Biochemist: The target is a YhcH/YjgK/YiaL family protein from Phycisphaerales: MIVDVLNRADYLKNLGPNFQTALAFLNKPRLDELEDDRYDLHGDDVFAIVQTYMTKPVDQRKWEAHKKYLDIQYIISGHEHIGYTQLSMVKPLVPYDAKKEIAFFKGEPGLGSFIPMKAGMFMVLGPQDAHMPSVTLTVPEEVRKIVVKVAVEPTVYPK

The starting design is a 65-residue minibinder: NNGMTPAEARAAVRRMNREERAAFFERMLAEARGVTEADQALYDHFRDHGMPEILADYLIELLER

How does it sit?

Structural biologist: Every structure and binding effect here comes from computation, not experiment. The binder's third helix makes most of the contacts, reaching target Lys56, Arg61, Glu64, Lys100, Ile102, Phe104 and Ser134. Its fourth helix meets target Lys99 and Lys100, and its Arg18 pairs with target Glu142.

Biochemist: Binder Phe46, in helix 3, rests against target Lys100, while Ala56, in helix 4, has no lasting contact. How would you describe the impact of F46Y with A56L?

Structural biologist: Positive, most likely, and this variant becomes the incumbent. Tyr46 only grazes Lys100 and Leu56 makes no stable target contact, so the interface doesn't explain the gain, and neither substitution can claim it alone.

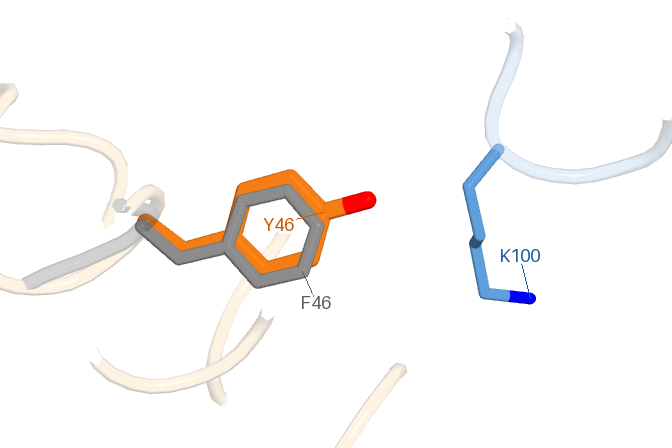
F46Y beside target Lys100, with the old side chain gray, the new one orange and target residues blue. Dashes in these pictures mark polar contacts in a single prediction; the text counts only contacts that most of the models share.

Biochemist: Binder His45 hydrogen-bonds to target Glu64 and packs against Ile102 and Phe104. What's H45Y likely to do to binding?

Structural biologist: Likely nothing, so the incumbent stays. Tyrosine lies against all three without the hydrogen bond, suggesting that another ring can substitute here.

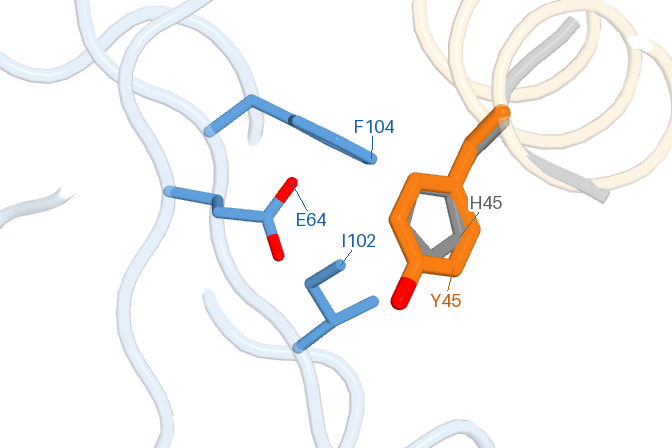
H45Y with target Glu64, Ile102 and Phe104.

Biochemist: Neighboring binder Asp44 just brushes target Lys62. What does D44R with H45M do to the strength of the complex?

Structural biologist: Weakens it greatly in the prediction, leaving no reliable pose. Arginine could repel Lys62 and methionine lacks a ring, but the effects can't be separated.

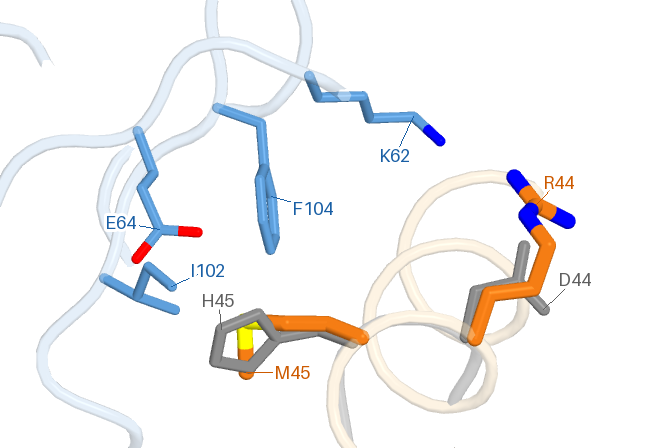
D44R and H45M, laid onto the earlier pose, with target Lys62, Glu64, Ile102 and Phe104.

Biochemist: Binder Met51, in the loop after helix 3, packs against target Ile49. Does M51T weaken binding?

Structural biologist: Yes, the prediction falls sharply and the placement becomes uncertain. Threonine may be too short to reach that hydrophobic partner.

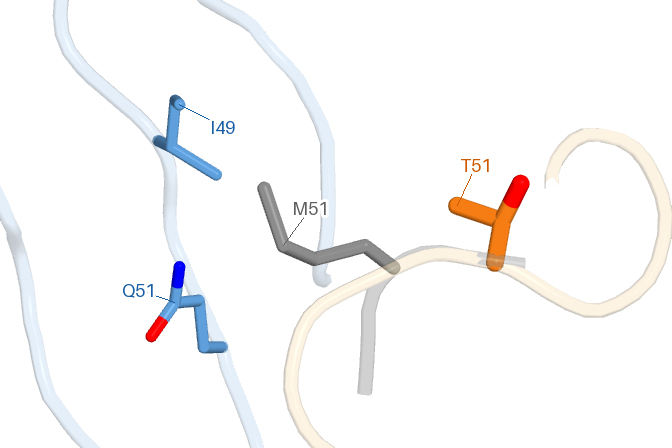
M51T near target Ile49 and Gln51.

Biochemist: Binder Ala41 sits against target Lys62 and Phe104, and Tyr46 grazes Lys100. In which direction does A41V with Y46V push binding?

Structural biologist: Steeply downward, as modelled, with no dependable pose. Two beta-branched residues may strain helix 3, though either could be responsible.

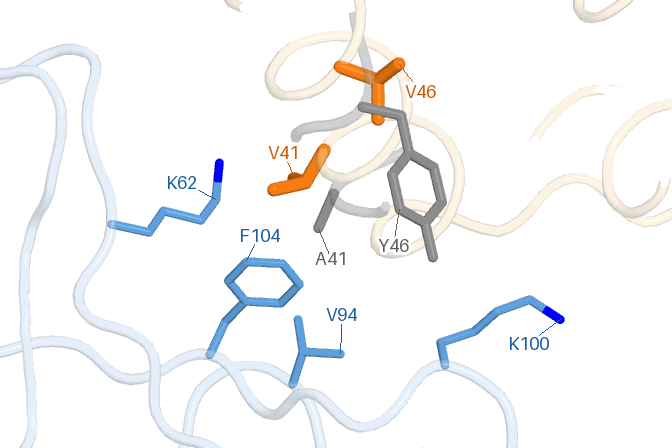
A41V and Y46V, laid onto the earlier pose, with target Lys62, Val94, Lys100 and Phe104.

Biochemist: Binder Leu42 packs against target Lys100 and Phe104, while Arg47 lies near the similarly charged target Lys56. What's the effect of L42Q with R47L?

Structural biologist: Negative, and strongly so in the prediction. The binder finds no convincing position. Losing leucine's hydrophobic contact may outweigh any relief from repulsion.

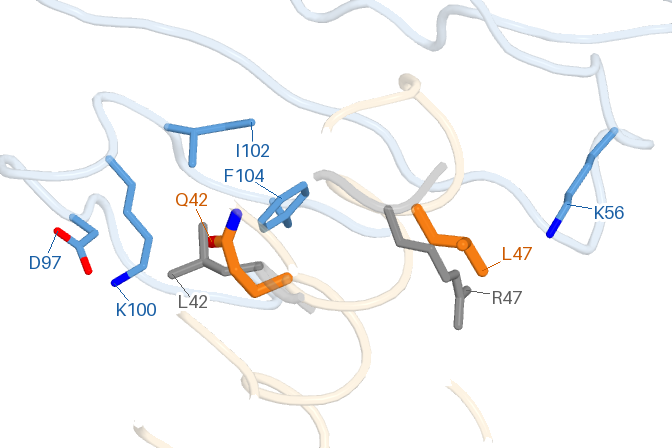
L42Q and R47L with target Lys56, Asp97, Lys100, Ile102 and Phe104.

Biochemist: Binder Glu61, in helix 4, forms a salt bridge with target Lys100. How would you describe the impact of E61L?

Structural biologist: Negative, most likely. Leucine makes no lasting contact, and the missing charge pair is the probable cost.

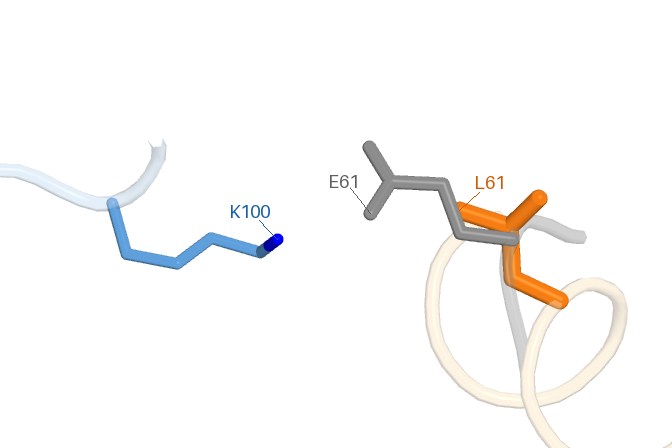
E61L beside target Lys100.

Biochemist: Binder Asp48 packs against target Lys56 and forms salt bridges with it and Arg61. What's D48S likely to do alongside L42G?

Structural biologist: Likely diminish binding severely, and no trustworthy pose emerges. A charged anchor and a hydrophobic one go together, so either loss could explain it.

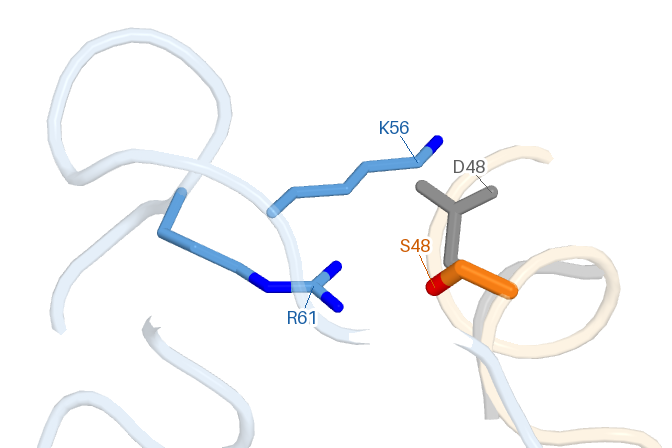
D48S, laid onto the earlier pose, with target Lys56 and Arg61.

Biochemist: Back to binder Arg47, near target Lys56. What does R47Y do to the strength of the complex?

Structural biologist: Nothing notable is predicted, and the incumbent stands. Tyrosine forms no persistent contact, so the repulsion it removes probably matters little.

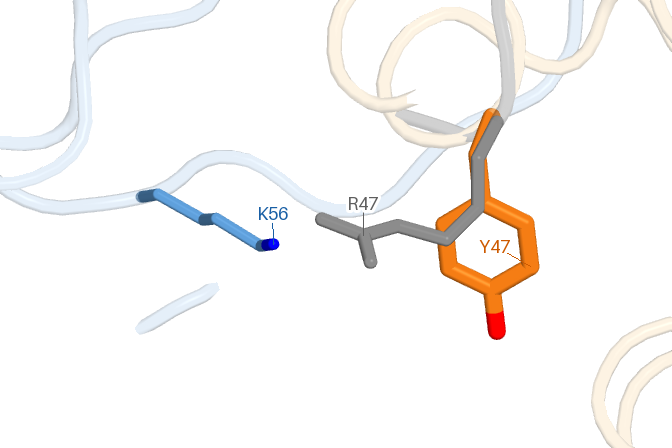
R47Y near target Lys56.

Biochemist: Does M51V, at the binder's contact with target Ile49, weaken binding?

Structural biologist: Yes, heavily in the model, and the pose is unresolved. Valine is hydrophobic yet fares like threonine, suggesting a need for methionine's length or unbranched shape.

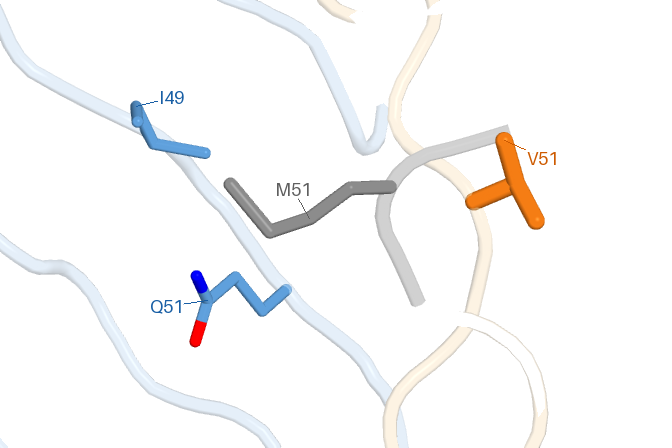
M51V, laid onto the earlier pose, with target Ile49 and Gln51.

Biochemist: In which direction does L42T push binding, changing only the leucine against target Lys100 and Phe104?

Structural biologist: Far downward in the prediction, with no credible placement. This isolates position 42, which seems to need leucine's nonpolar bulk against the phenyl ring and lysine's aliphatic stem.

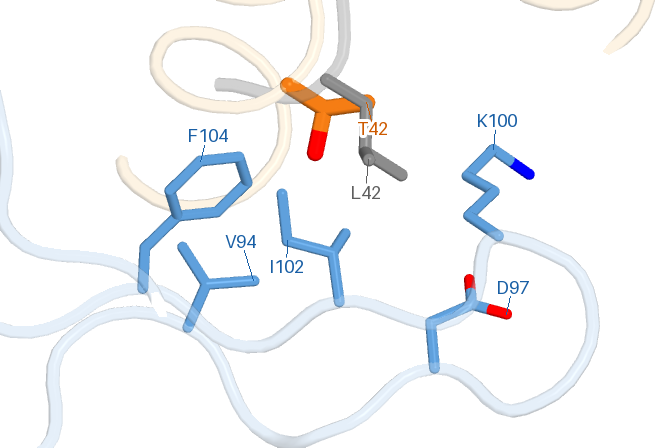
L42T with target Val94, Asp97, Lys100, Ile102 and Phe104.

Biochemist: And D48Y, replacing the acid paired with target Lys56 and Arg61? Its effect?

Structural biologist: Negative, by a wide predicted margin, with the pose left in doubt. A bulky neutral ring presumably can't replace a compact carboxylate between two positive charges.

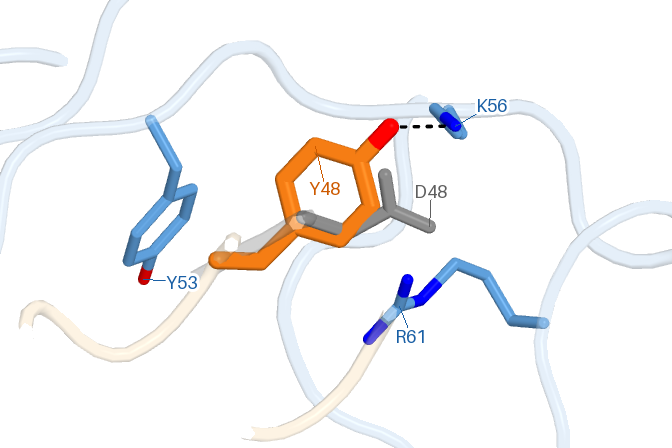
D48Y with target Tyr53, Lys56 and Arg61.

Biochemist: Binder Glu53, in helix 4, lies near another acid, target Asp37. How would you describe the impact of E53I?

Structural biologist: Positive, most likely, giving a new incumbent. Isoleucine lightly touches target Asp36 and Asp37. Binder Arg14 gains a salt bridge with target Glu35, and binder Ile54 settles against target Ile49. Removing the repulsion plausibly lets this side draw closer.

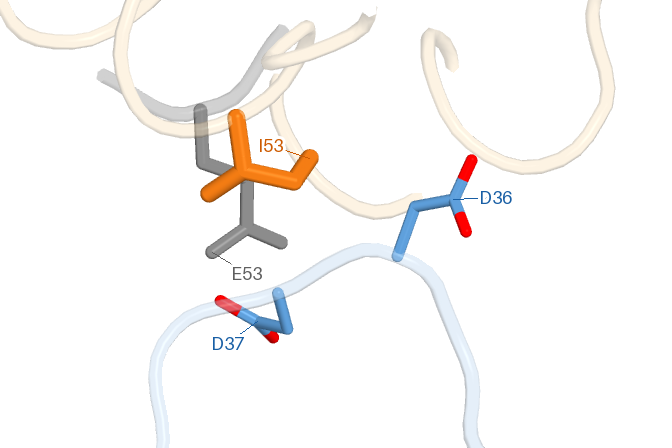
E53I beside target Asp36 and Asp37.

Biochemist: Binder Glu61 now pairs with both target Lys99 and Lys100. What's E61P likely to do?

Structural biologist: Likely diminish binding. Proline loses both bridges and may distort the helix. Binder Asp39 picks up Lys100, among other shifts, but Met51 loses its packing and Arg14 its bridge to target Glu35. As with leucine, the acid seems to be missed.

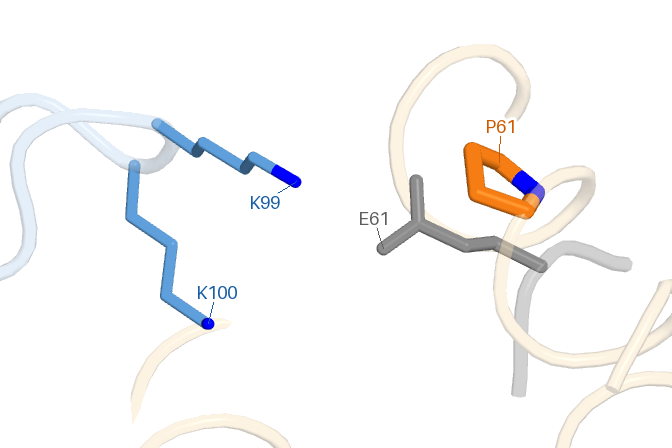
E61P with target Lys99 and Lys100.

Biochemist: Binder His49, at the end of helix 3, hydrogen-bonds to target Ser134. What does H49W do to the strength of the complex?

Structural biologist: Weakens it drastically, by prediction, and no clear pose remains. Tryptophan is probably too large for this polar site.

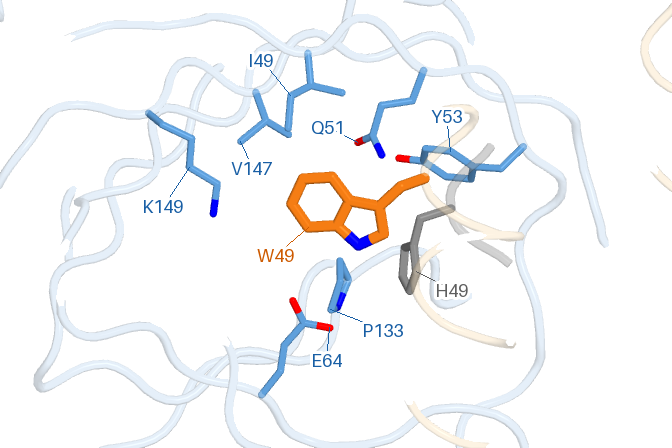
H49W among target Ile49, Gln51, Tyr53, Glu64, Pro133, Val147 and Lys149.

Biochemist: Binder Arg14, in helix 1, bridges target Glu35 and Asp37, while Tyr46 still only skims Lys100. Does R14V with Y46A weaken binding?

Structural biologist: Yes, a large drop is predicted, without a settled pose. The lost salt bridges are plausible culprits, but so is the lost ring, since both variants that shrink position 46 fare badly.

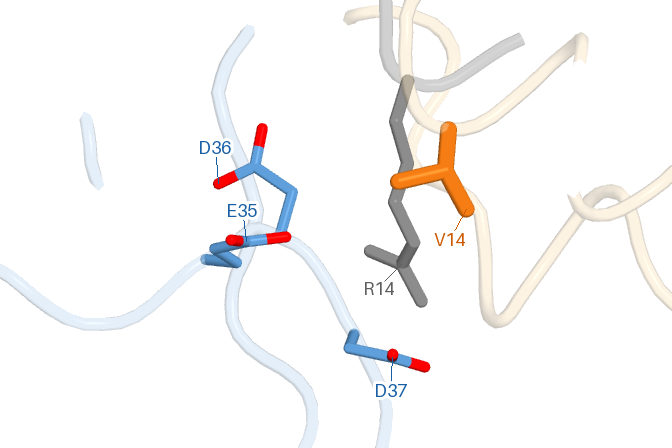
R14V, laid onto the earlier pose, with target Glu35, Asp36 and Asp37.

Biochemist: In which direction does H49N push binding, at that hydrogen bond to target Ser134?

Structural biologist: Upward, in the prediction, and it becomes the incumbent. Asn49 keeps that bond and adds a backbone hydrogen bond with target Gln51. Binder Asp48 trades its salt bridge with target Arg61 for a backbone hydrogen bond and packs against Lys56. A smaller polar residue seems to fit more snugly.

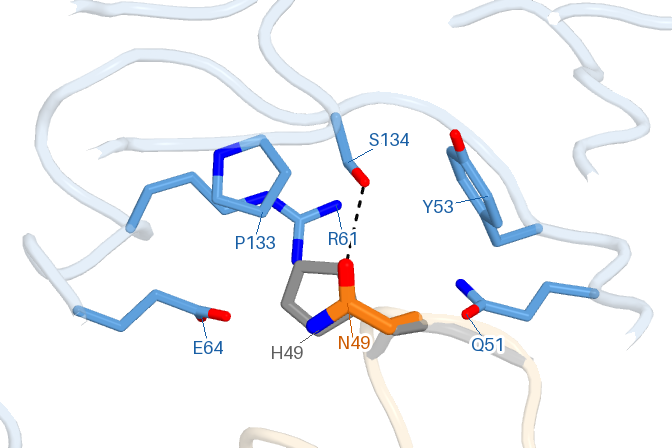
H49N with target Gln51, Tyr53, Arg61, Glu64, Pro133 and Ser134.

Biochemist: Binder Asn49 has those bonds, and His45 still meets target Glu64, Ile102 and Phe104. What's the effect of H45S with N49I?

Structural biologist: Negative, with a large predicted loss. Ser45 retains only Phe104, and Ile49 leans on target Tyr53. Both positions lose their hydrogen bonds, as does binder Asp48 with target Arg61. That probably matters, though the blame can't be divided.

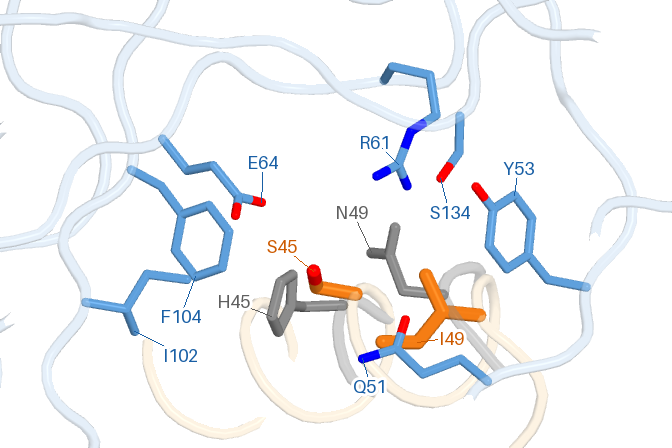
H45S and N49I with target Gln51, Tyr53, Arg61, Glu64, Ile102, Phe104 and Ser134.

Biochemist: Binder Gly50, in the loop, skims target Asp36 and Val50 through Tyr53. Binder Tyr58, in helix 4, rests on target Lys100. How would you describe the impact of G50A with Y58L?

Structural biologist: Strongly negative, most likely. Ala50 grazes only Thr52 and Tyr53, and Leu58 loses Lys100. Binder Asp48, Met51 and Pro52 also shed contacts. The added methyl may displace the loop, but Tyr58's loss could matter as much.

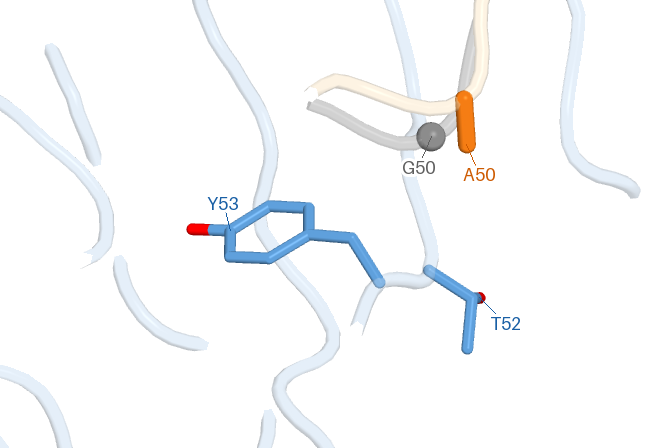
G50A beside target Thr52 and Tyr53.

Biochemist: Which design comes out best overall?

Structural biologist: The one carrying F46Y, A56L, E53I and H49N. It is predicted to bind far better than the start, with a confidently modelled interface: NNGMTPAEARAAVRRMNREERAAFFERMLAEARGVTEADQALYDHYRDNGMPIILLDYLIELLER

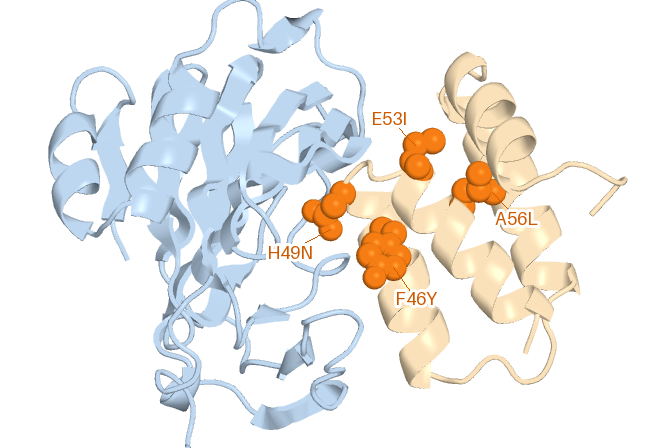
The final complex, with the target pale blue, the binder pale orange and side chains that differ from the start as orange spheres.

Biochemist: So what does this target want from a binder?

Structural biologist: The predictions favor leucine at binder position 42 against target Lys100 and Phe104, and methionine at 51 against target Ile49. They favor a small polar residue at 49, with asparagine bonding to target Gln51 and Ser134, and acids at 48 and 61 facing target Lys56 and Lys100. Position 45 accepts histidine or tyrosine, and 47 tolerates losing its charge. Beside target Asp37, isoleucine at 53 is preferred to glutamate.

Keeping Arg14, Ala41, Asp44, Tyr46, Gly50 and Tyr58 in the binder looks prudent, though that evidence comes only from paired substitutions. The predictions argue against short branched residues at 42 or 51, bulky rings at 48 or 49, and removing the acids that face the target's lysines.